The starting design is an 85-residue minibinder that lays its first helix across the helices and sheet of its target, the transcription factor Pcc1 from Sordariomycetes, and pairs its first strand with a target strand.

Target sequence: MASTEVSFPCSISLSIPFPTPRLANVALKAISVDPELSPLVHRSMRTDGPALLVDYKATTNRMLRVATNSFMASLKLTTEVMEKMDADVLEAGVQDKQV

Starting binder: SKREMKLFKKMKKFLWFVVDKLMELSSEDEDVRTNYTTMLYDPENIEAAEKFDYSEENAEKVAKLLIKNGGSMTINPEDVAKLLQ

In silico complex, binder last:
Amino acid sequence: MASTEVSFPCSISLSIPFPTPRLANVALKAISVDPELSPLVHRSMRTDGPALLVDYKATTNRMLRVATNSFMASLKLTTEVMEKMDADVLEAGVQDKQV
Amino acid sequence: SKREMKLFKKMKKFLWFVVDKLMELSSEDEDVRTNYTTMLYDPENIEAAEKFDYSEENAEKVAKLLIKNGGSMTINPEDVAKLLQ
């Protein structure tokens, strides 16, 4: 039972527009592998078309900084994988032609 | 799609600079409540997003604007360009 309210006054919202909705979903899956375990930070991720929407809220700016730095590192790694994968896909053209 | 991937790389690097500056400037100030929103672009207006100057200098200016406005903003490249004038 939460008898003490945990305040999350520090927040950041990121919208990261990917080249396609498929790539946004790939990023969502890849980054979600490493879930946020700290009770002092809350992370929410989802896609909206080609955009990856990430919300962080934290009890302090220090916790927020730690969380966002970790996210940016994961995003960088995920982007590198996508560029390798996309070189093959871009040469082939359309990824999904079915409606 | 290659056009969009090129733009994505620019925006990702810019976002990295903005967030890095945002956290640097906001660090250790427990008395200031901060909420941050980053840049969005309109897929229907990719030209505006391509024209934007994704420099470190502009990233710092954006970070300062976010702090000044309390950090709760949704910004697209066209609006940011006007604010940085």

Along the binder helix, Phe8 sits against target Pro17, Phe18, Pro19 and Thr79. Binder Leu15 and Trp16 meet target Met72, and binder Met23 reaches target Leu64 and Arg65. In the binder strand, Thr34 and Tyr36 form backbone hydrogen bonds with target Ser11 and Ser13.

All structures and effects on binding described here come from calculation, not experiment. Each variant is made from, and compared with, the best design so far, called the parent.

Problem: What does K9V do in the binder helix?

Solution: Predicted binding is about the same. Valine touches target Glu83 as lysine does, which suggests that a positive charge is not essential here.

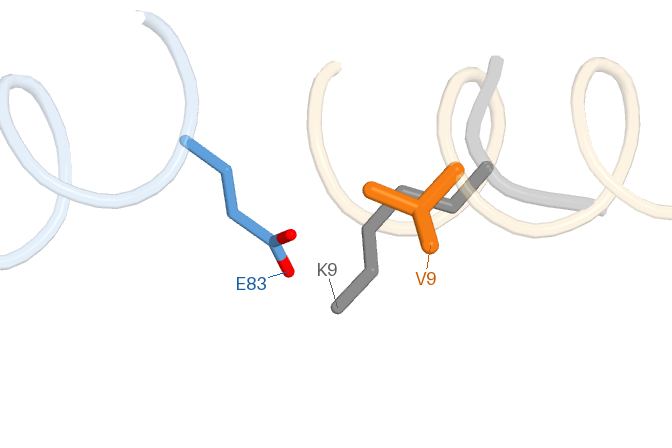
K9V beside target Glu83, with the old side chain gray, the new one orange and target residues blue. These views use one predicted model apiece and draw its polar contacts as dashes; the text goes by what most predictions agree on, which may be fewer bonds.

Problem: How does N35I, in the binder strand, fare?

Solution: It ties with the parent in silico. A glancing contact with target Ser11 becomes a backbone hydrogen bond, and binder Trp16 gains target Lys76, but neither brings a clear advantage.

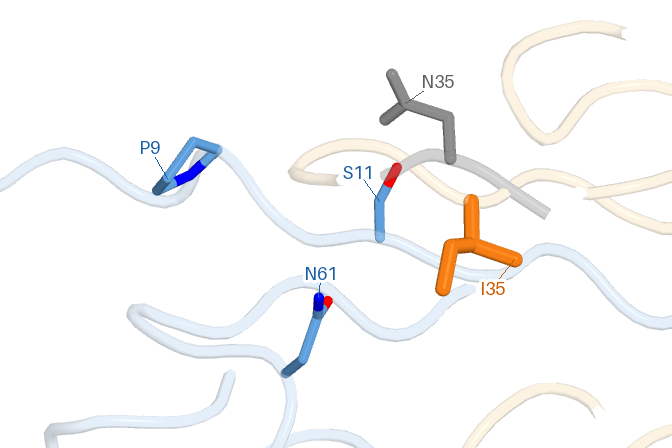
N35I with target Pro9, Ser11 and Asn61.

Problem: What follows from F8L+E28A?

Solution: The calculation has no clear preference. Binder Leu8 keeps target Pro17, Phe18 and Pro19 while losing Thr79, so a smaller hydrophobic residue appears adequate. Binder loop position 28 makes no lasting target contact in either form.

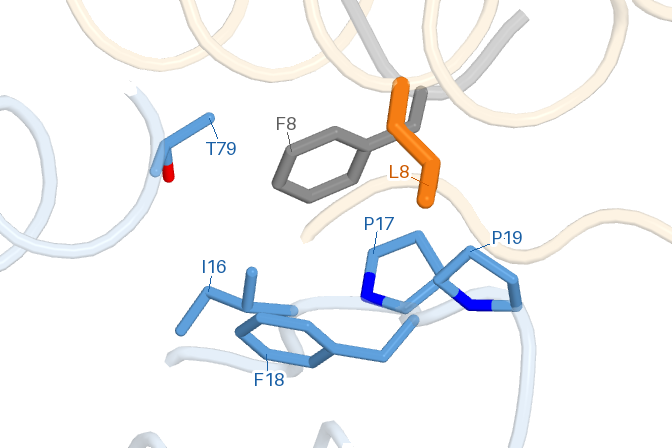
F8L with target Ile16, Pro17, Phe18, Pro19 and Thr79.

Problem: Does K9L change predicted binding?

Solution: Not appreciably. Leucine rests against target Glu83, like lysine and valine, so this helix position seems tolerant.

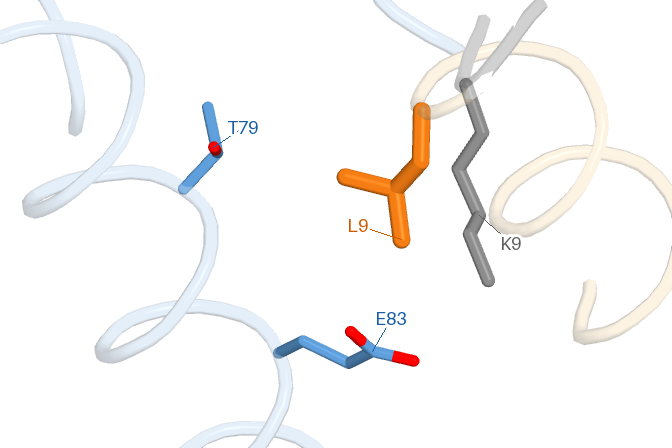
K9L with target Thr79 and Glu83.

Problem: What is the effect of M23R in the binder helix?

Solution: It is predicted to weaken binding. Binder Met23 lies against target Leu64 and Arg65, whereas the variant cannot be placed reliably, leaving its contacts unknown. A positive charge plausibly suits neither a nonpolar leucine nor another arginine.

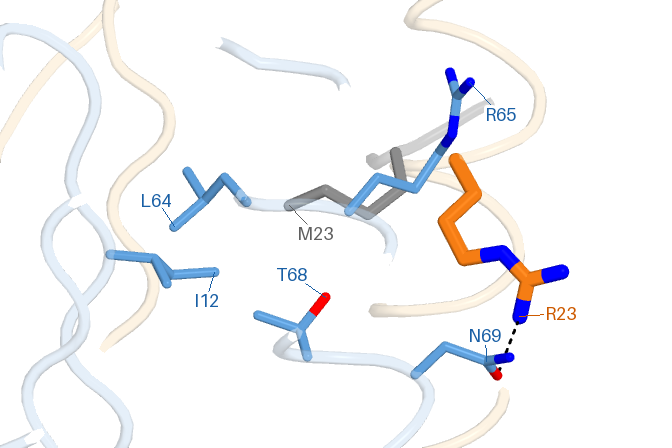
M23R with target Ile12, Leu64, Arg65, Thr68 and Asn69.

Problem: How do the loop substitutions S27Q+R33L compare with the parent?

Solution: They come out about level in silico. Binder position 27 loses its hydrogen bond to target Arg65, and position 33 its faint contact with target Pro9. Neither interaction seems to contribute much in this parent.

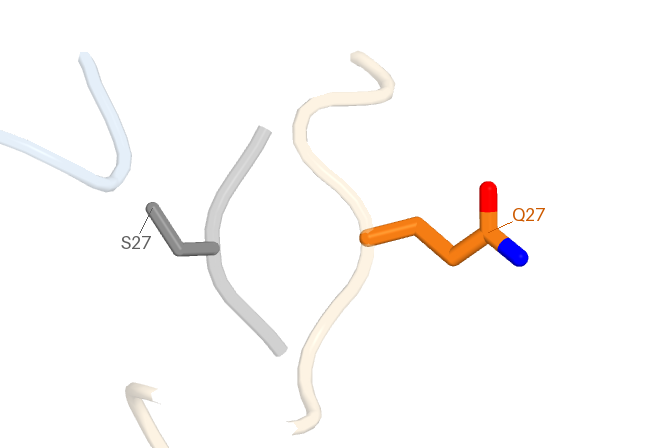
S27Q, with the old binder overlaid on the new pose and no target residue near enough to draw.

Problem: What happens with N35E+Y36H in the binder strand?

Solution: Predicted binding holds steady. Binder His36 keeps the backbone bond to target Ser13 but loses tyrosine's contact with target Ile12, while binder Glu35 only grazes target Ser11. A new hydrogen bond from binder Lys12 to target Thr79 may offset the loss.

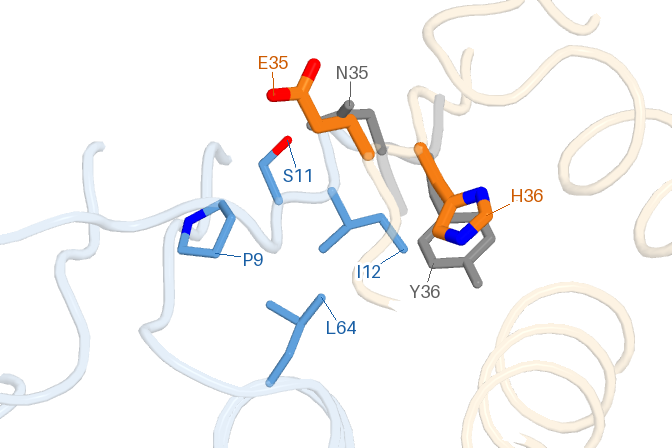
N35E+Y36H with target Pro9, Ser11, Ile12 and Leu64.

Problem: How does the calculation treat W16F+Y36F?

Solution: The variant is neither favored nor disfavored. The two phenylalanines preserve contact with target Met72 and Ile12, respectively. Binder position 36 loses its backbone bond to target Ser13, while binder Lys12 gains a hydrogen bond to target Thr79.

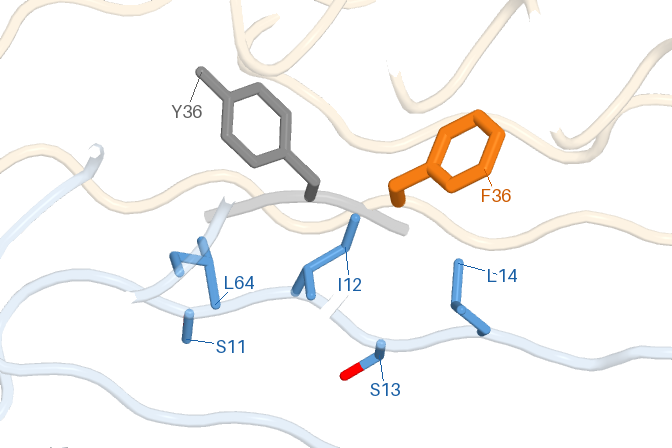
Y36F with target Ser11, Ile12, Ser13, Leu14 and Leu64.

Problem: What comes of removing a loop charge with E30Q?

Solution: Little changes in silico. Contact with target Thr60 disappears, and binder Lys12 again bonds to target Thr79. The starting design remains the parent.

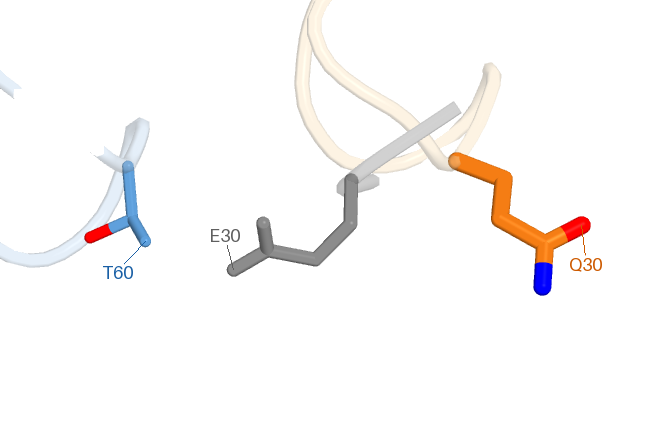
E30Q with target Thr60.

Problem: How does W16I+M39I fare?

Solution: It outperforms the parent in silico, and both substitutions are carried forward. Binder Ile16 meets target Met72 with a much smaller side chain than tryptophan. In the strand, binder Ile39 brushes target Pro17 as well as Ser15. Elsewhere, binder Lys12 bonds to target Thr79, and binder Val19 loses target Ile12.

Isoleucine's branched shape generally suits strands, which may help at position 39. However, these modest contact changes do not explain the gain, and neither substitution can be credited alone.

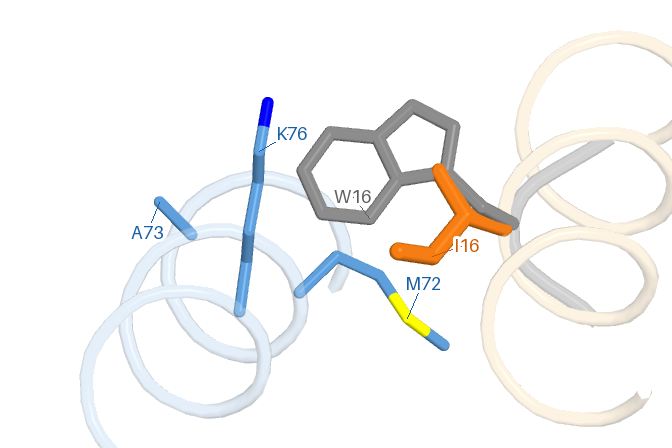
W16I with target Met72, Ala73 and Lys76.

Problem: What do two aromatic substitutions, L15F+E30W, do?

Solution: The calculation disfavors them. Binder Phe15 adds target Leu14 to its contacts with target Ile16 and Met72, but binder Trp30 loses glutamate's light contacts with target Cys10, Thr60 and Asn61. Binder Met5 also leaves target Pro19. Bulk at either site may disturb how the binder sits.

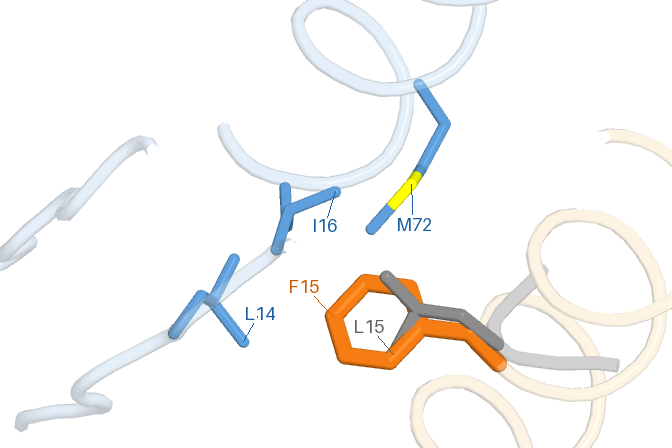
L15F with target Leu14, Ile16 and Met72.

Problem: What about E30T on its own?

Solution: It roughly matches the parent in silico. Of glutamate's light contacts, threonine retains only target Asn61. Binder Asn35 gains backbone bonds to target Ser11 and Ile12, and binder Thr37 meets target Leu14, without a net benefit.

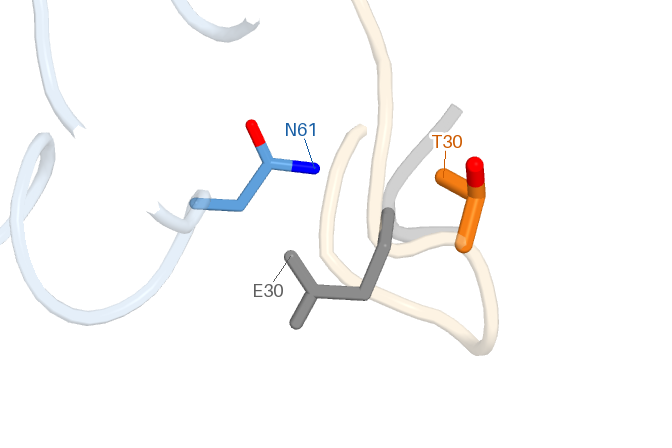
E30T with target Asn61, the old binder overlaid on the new pose.

Problem: How does S27W, in the same loop, affect predicted binding?

Solution: It makes no clear difference. Binder Ser27 has no stable target contact in this parent, whereas tryptophan lies against target Arg65. Aromatic rings often pair well with arginine, but an added contact need not improve a design.

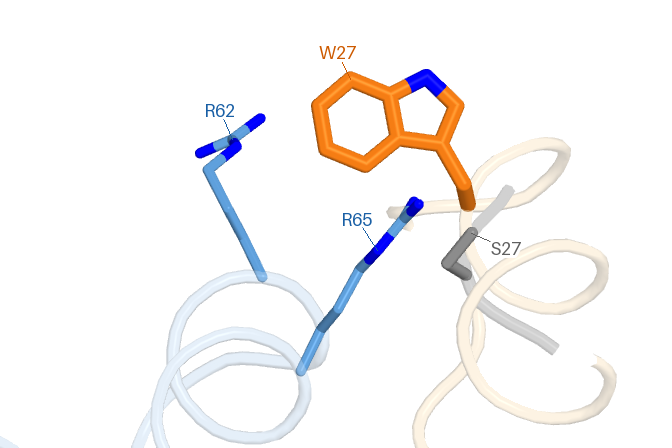
S27W with target Arg62 and Arg65.

Problem: What results from K12V+T38I, in the helix and strand?

Solution: The pair is predicted to strengthen binding greatly, and this variant becomes the parent. Binder Val12 gives up lysine's hydrogen bond to target Thr79 and nestles against both Leu75 and Thr79. Where binder Thr38 simply touches target Ser15, Ile38 lies against target Leu14 and forms backbone bonds with Ser13 and Ser15. Binder Leu40 also pairs with target Ser15, binder Asn35 bonds to the backbone of target Pro9, and binder Ile16 reaches target Lys76.

A likely reading is that nonpolar side chains suit the two target leucines while strand pairing extends. The share owed to each substitution is unknown.

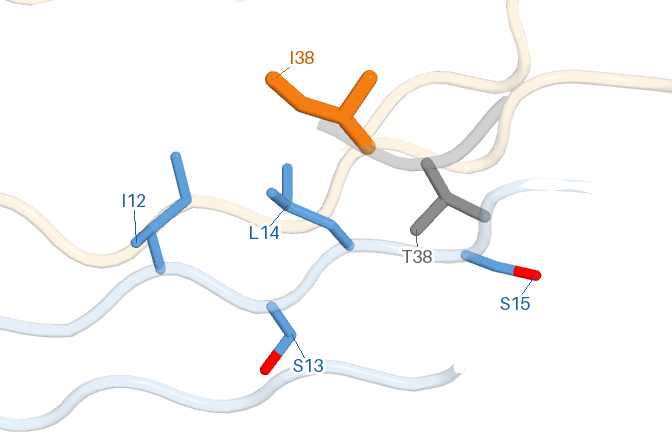
T38I with target Ile12, Ser13, Leu14 and Ser15.

Problem: How does V19M+E30Y compare with this parent?

Solution: It underperforms by a wide margin in silico. Binder Met19 reaches target Ile12 and Thr68 in addition to Met72, while binder Tyr30 skims target Asn61 and loses Arg62. Further along the helix, binder Met5, Phe8 and Val12 lose target Pro19, Pro17 and Thr79, respectively. The longer methionine may shift the helix, although tyrosine could also be responsible.

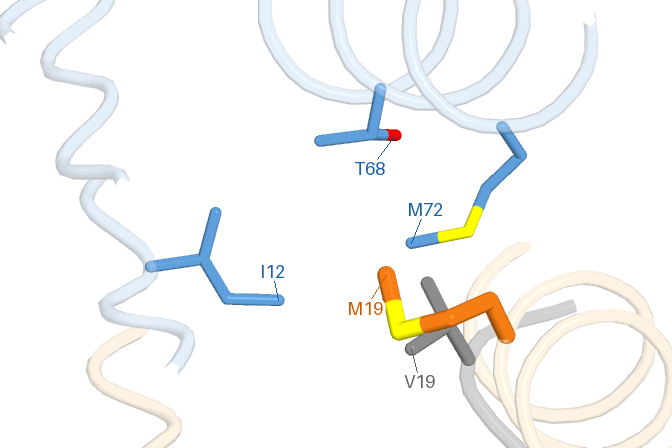
V19M with target Ile12, Thr68 and Met72.

Problem: What does R33P do, just before the binder strand?

Solution: It is favored by the calculation and is carried forward. Proline and arginine both rest on target Pro9, so the contacts do not explain the gain. Proline may restrain the loop in a shape suited to strand pairing.

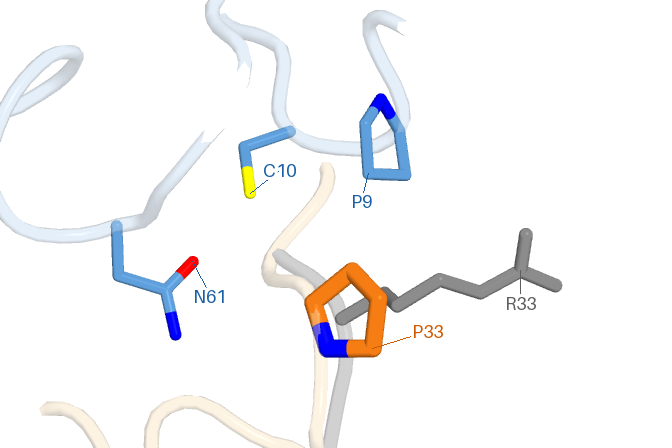
R33P with target Pro9, Cys10 and Asn61.

Problem: What happens when P33N replaces that proline?

Solution: Predicted binding is about equal, and the parent keeps proline. Binder Asn33 touches target Cys10 as well as Pro9, and binder Met23 gains target Ile12. Proline's rigidity is therefore unlikely to be the whole explanation, and a compact, uncharged residue may be what suits this site.

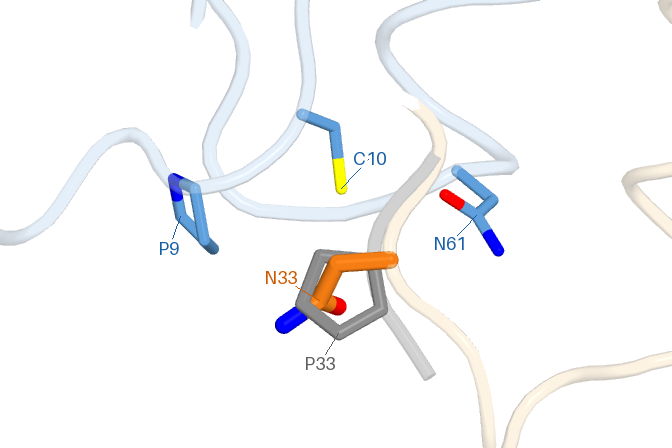
P33N with target Pro9, Cys10 and Asn61.

The best design overall carries K12V+W16I+R33P+T38I+M39I. It far outperforms the start in silico, and its interface is predicted with confidence.

Final binder: SKREMKLFKKMVKFLIFVVDKLMELSSEDEDVPTNYTIILYDPENIEAAEKFDYSEENAEKVAKLLIKNGGSMTINPEDVAKLLQ

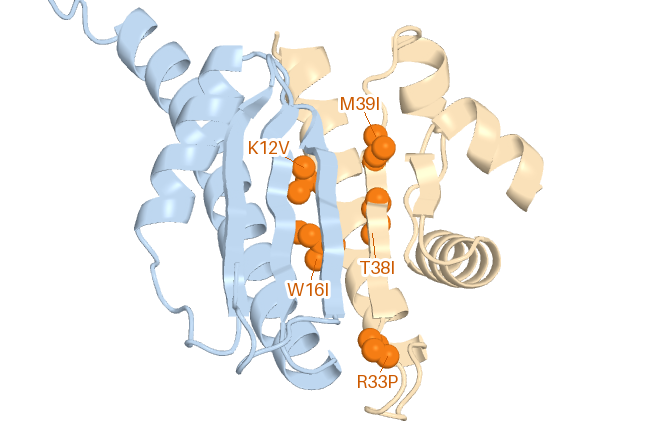
The whole final complex, with the target pale blue, the binder pale orange and side chains that differ from the start as orange spheres.

Against this target, the predictions favor a largely nonpolar helix face beside a well-paired strand. On the binder helix, position 8 takes phenylalanine or leucine against target Pro17, Phe18 and Pro19. Aliphatic binder residues Val12, Leu15, Ile16 and Val19 cover target Ile16, Met72, Leu75, Lys76 and Thr79, while binder Met23 covers target Leu64, Arg65 and Thr68. Binder Lys9 forms a salt bridge with target Glu83 in the final model, although valine and leucine do as well in the starting design.

In the binder strand, Thr34, Tyr36, Ile38 and Leu40 supply backbone bonds to target Ser11, Ser13 and Ser15. The favored designs have isoleucine at binder positions 38 and 39, and proline or asparagine at position 33 beside target Pro9.

The predictions argue against arginine at binder position 23. They also disfavor a larger residue at 15 or 19 combined with an aromatic at 30, pairings that gain contacts locally but lose others along the helix.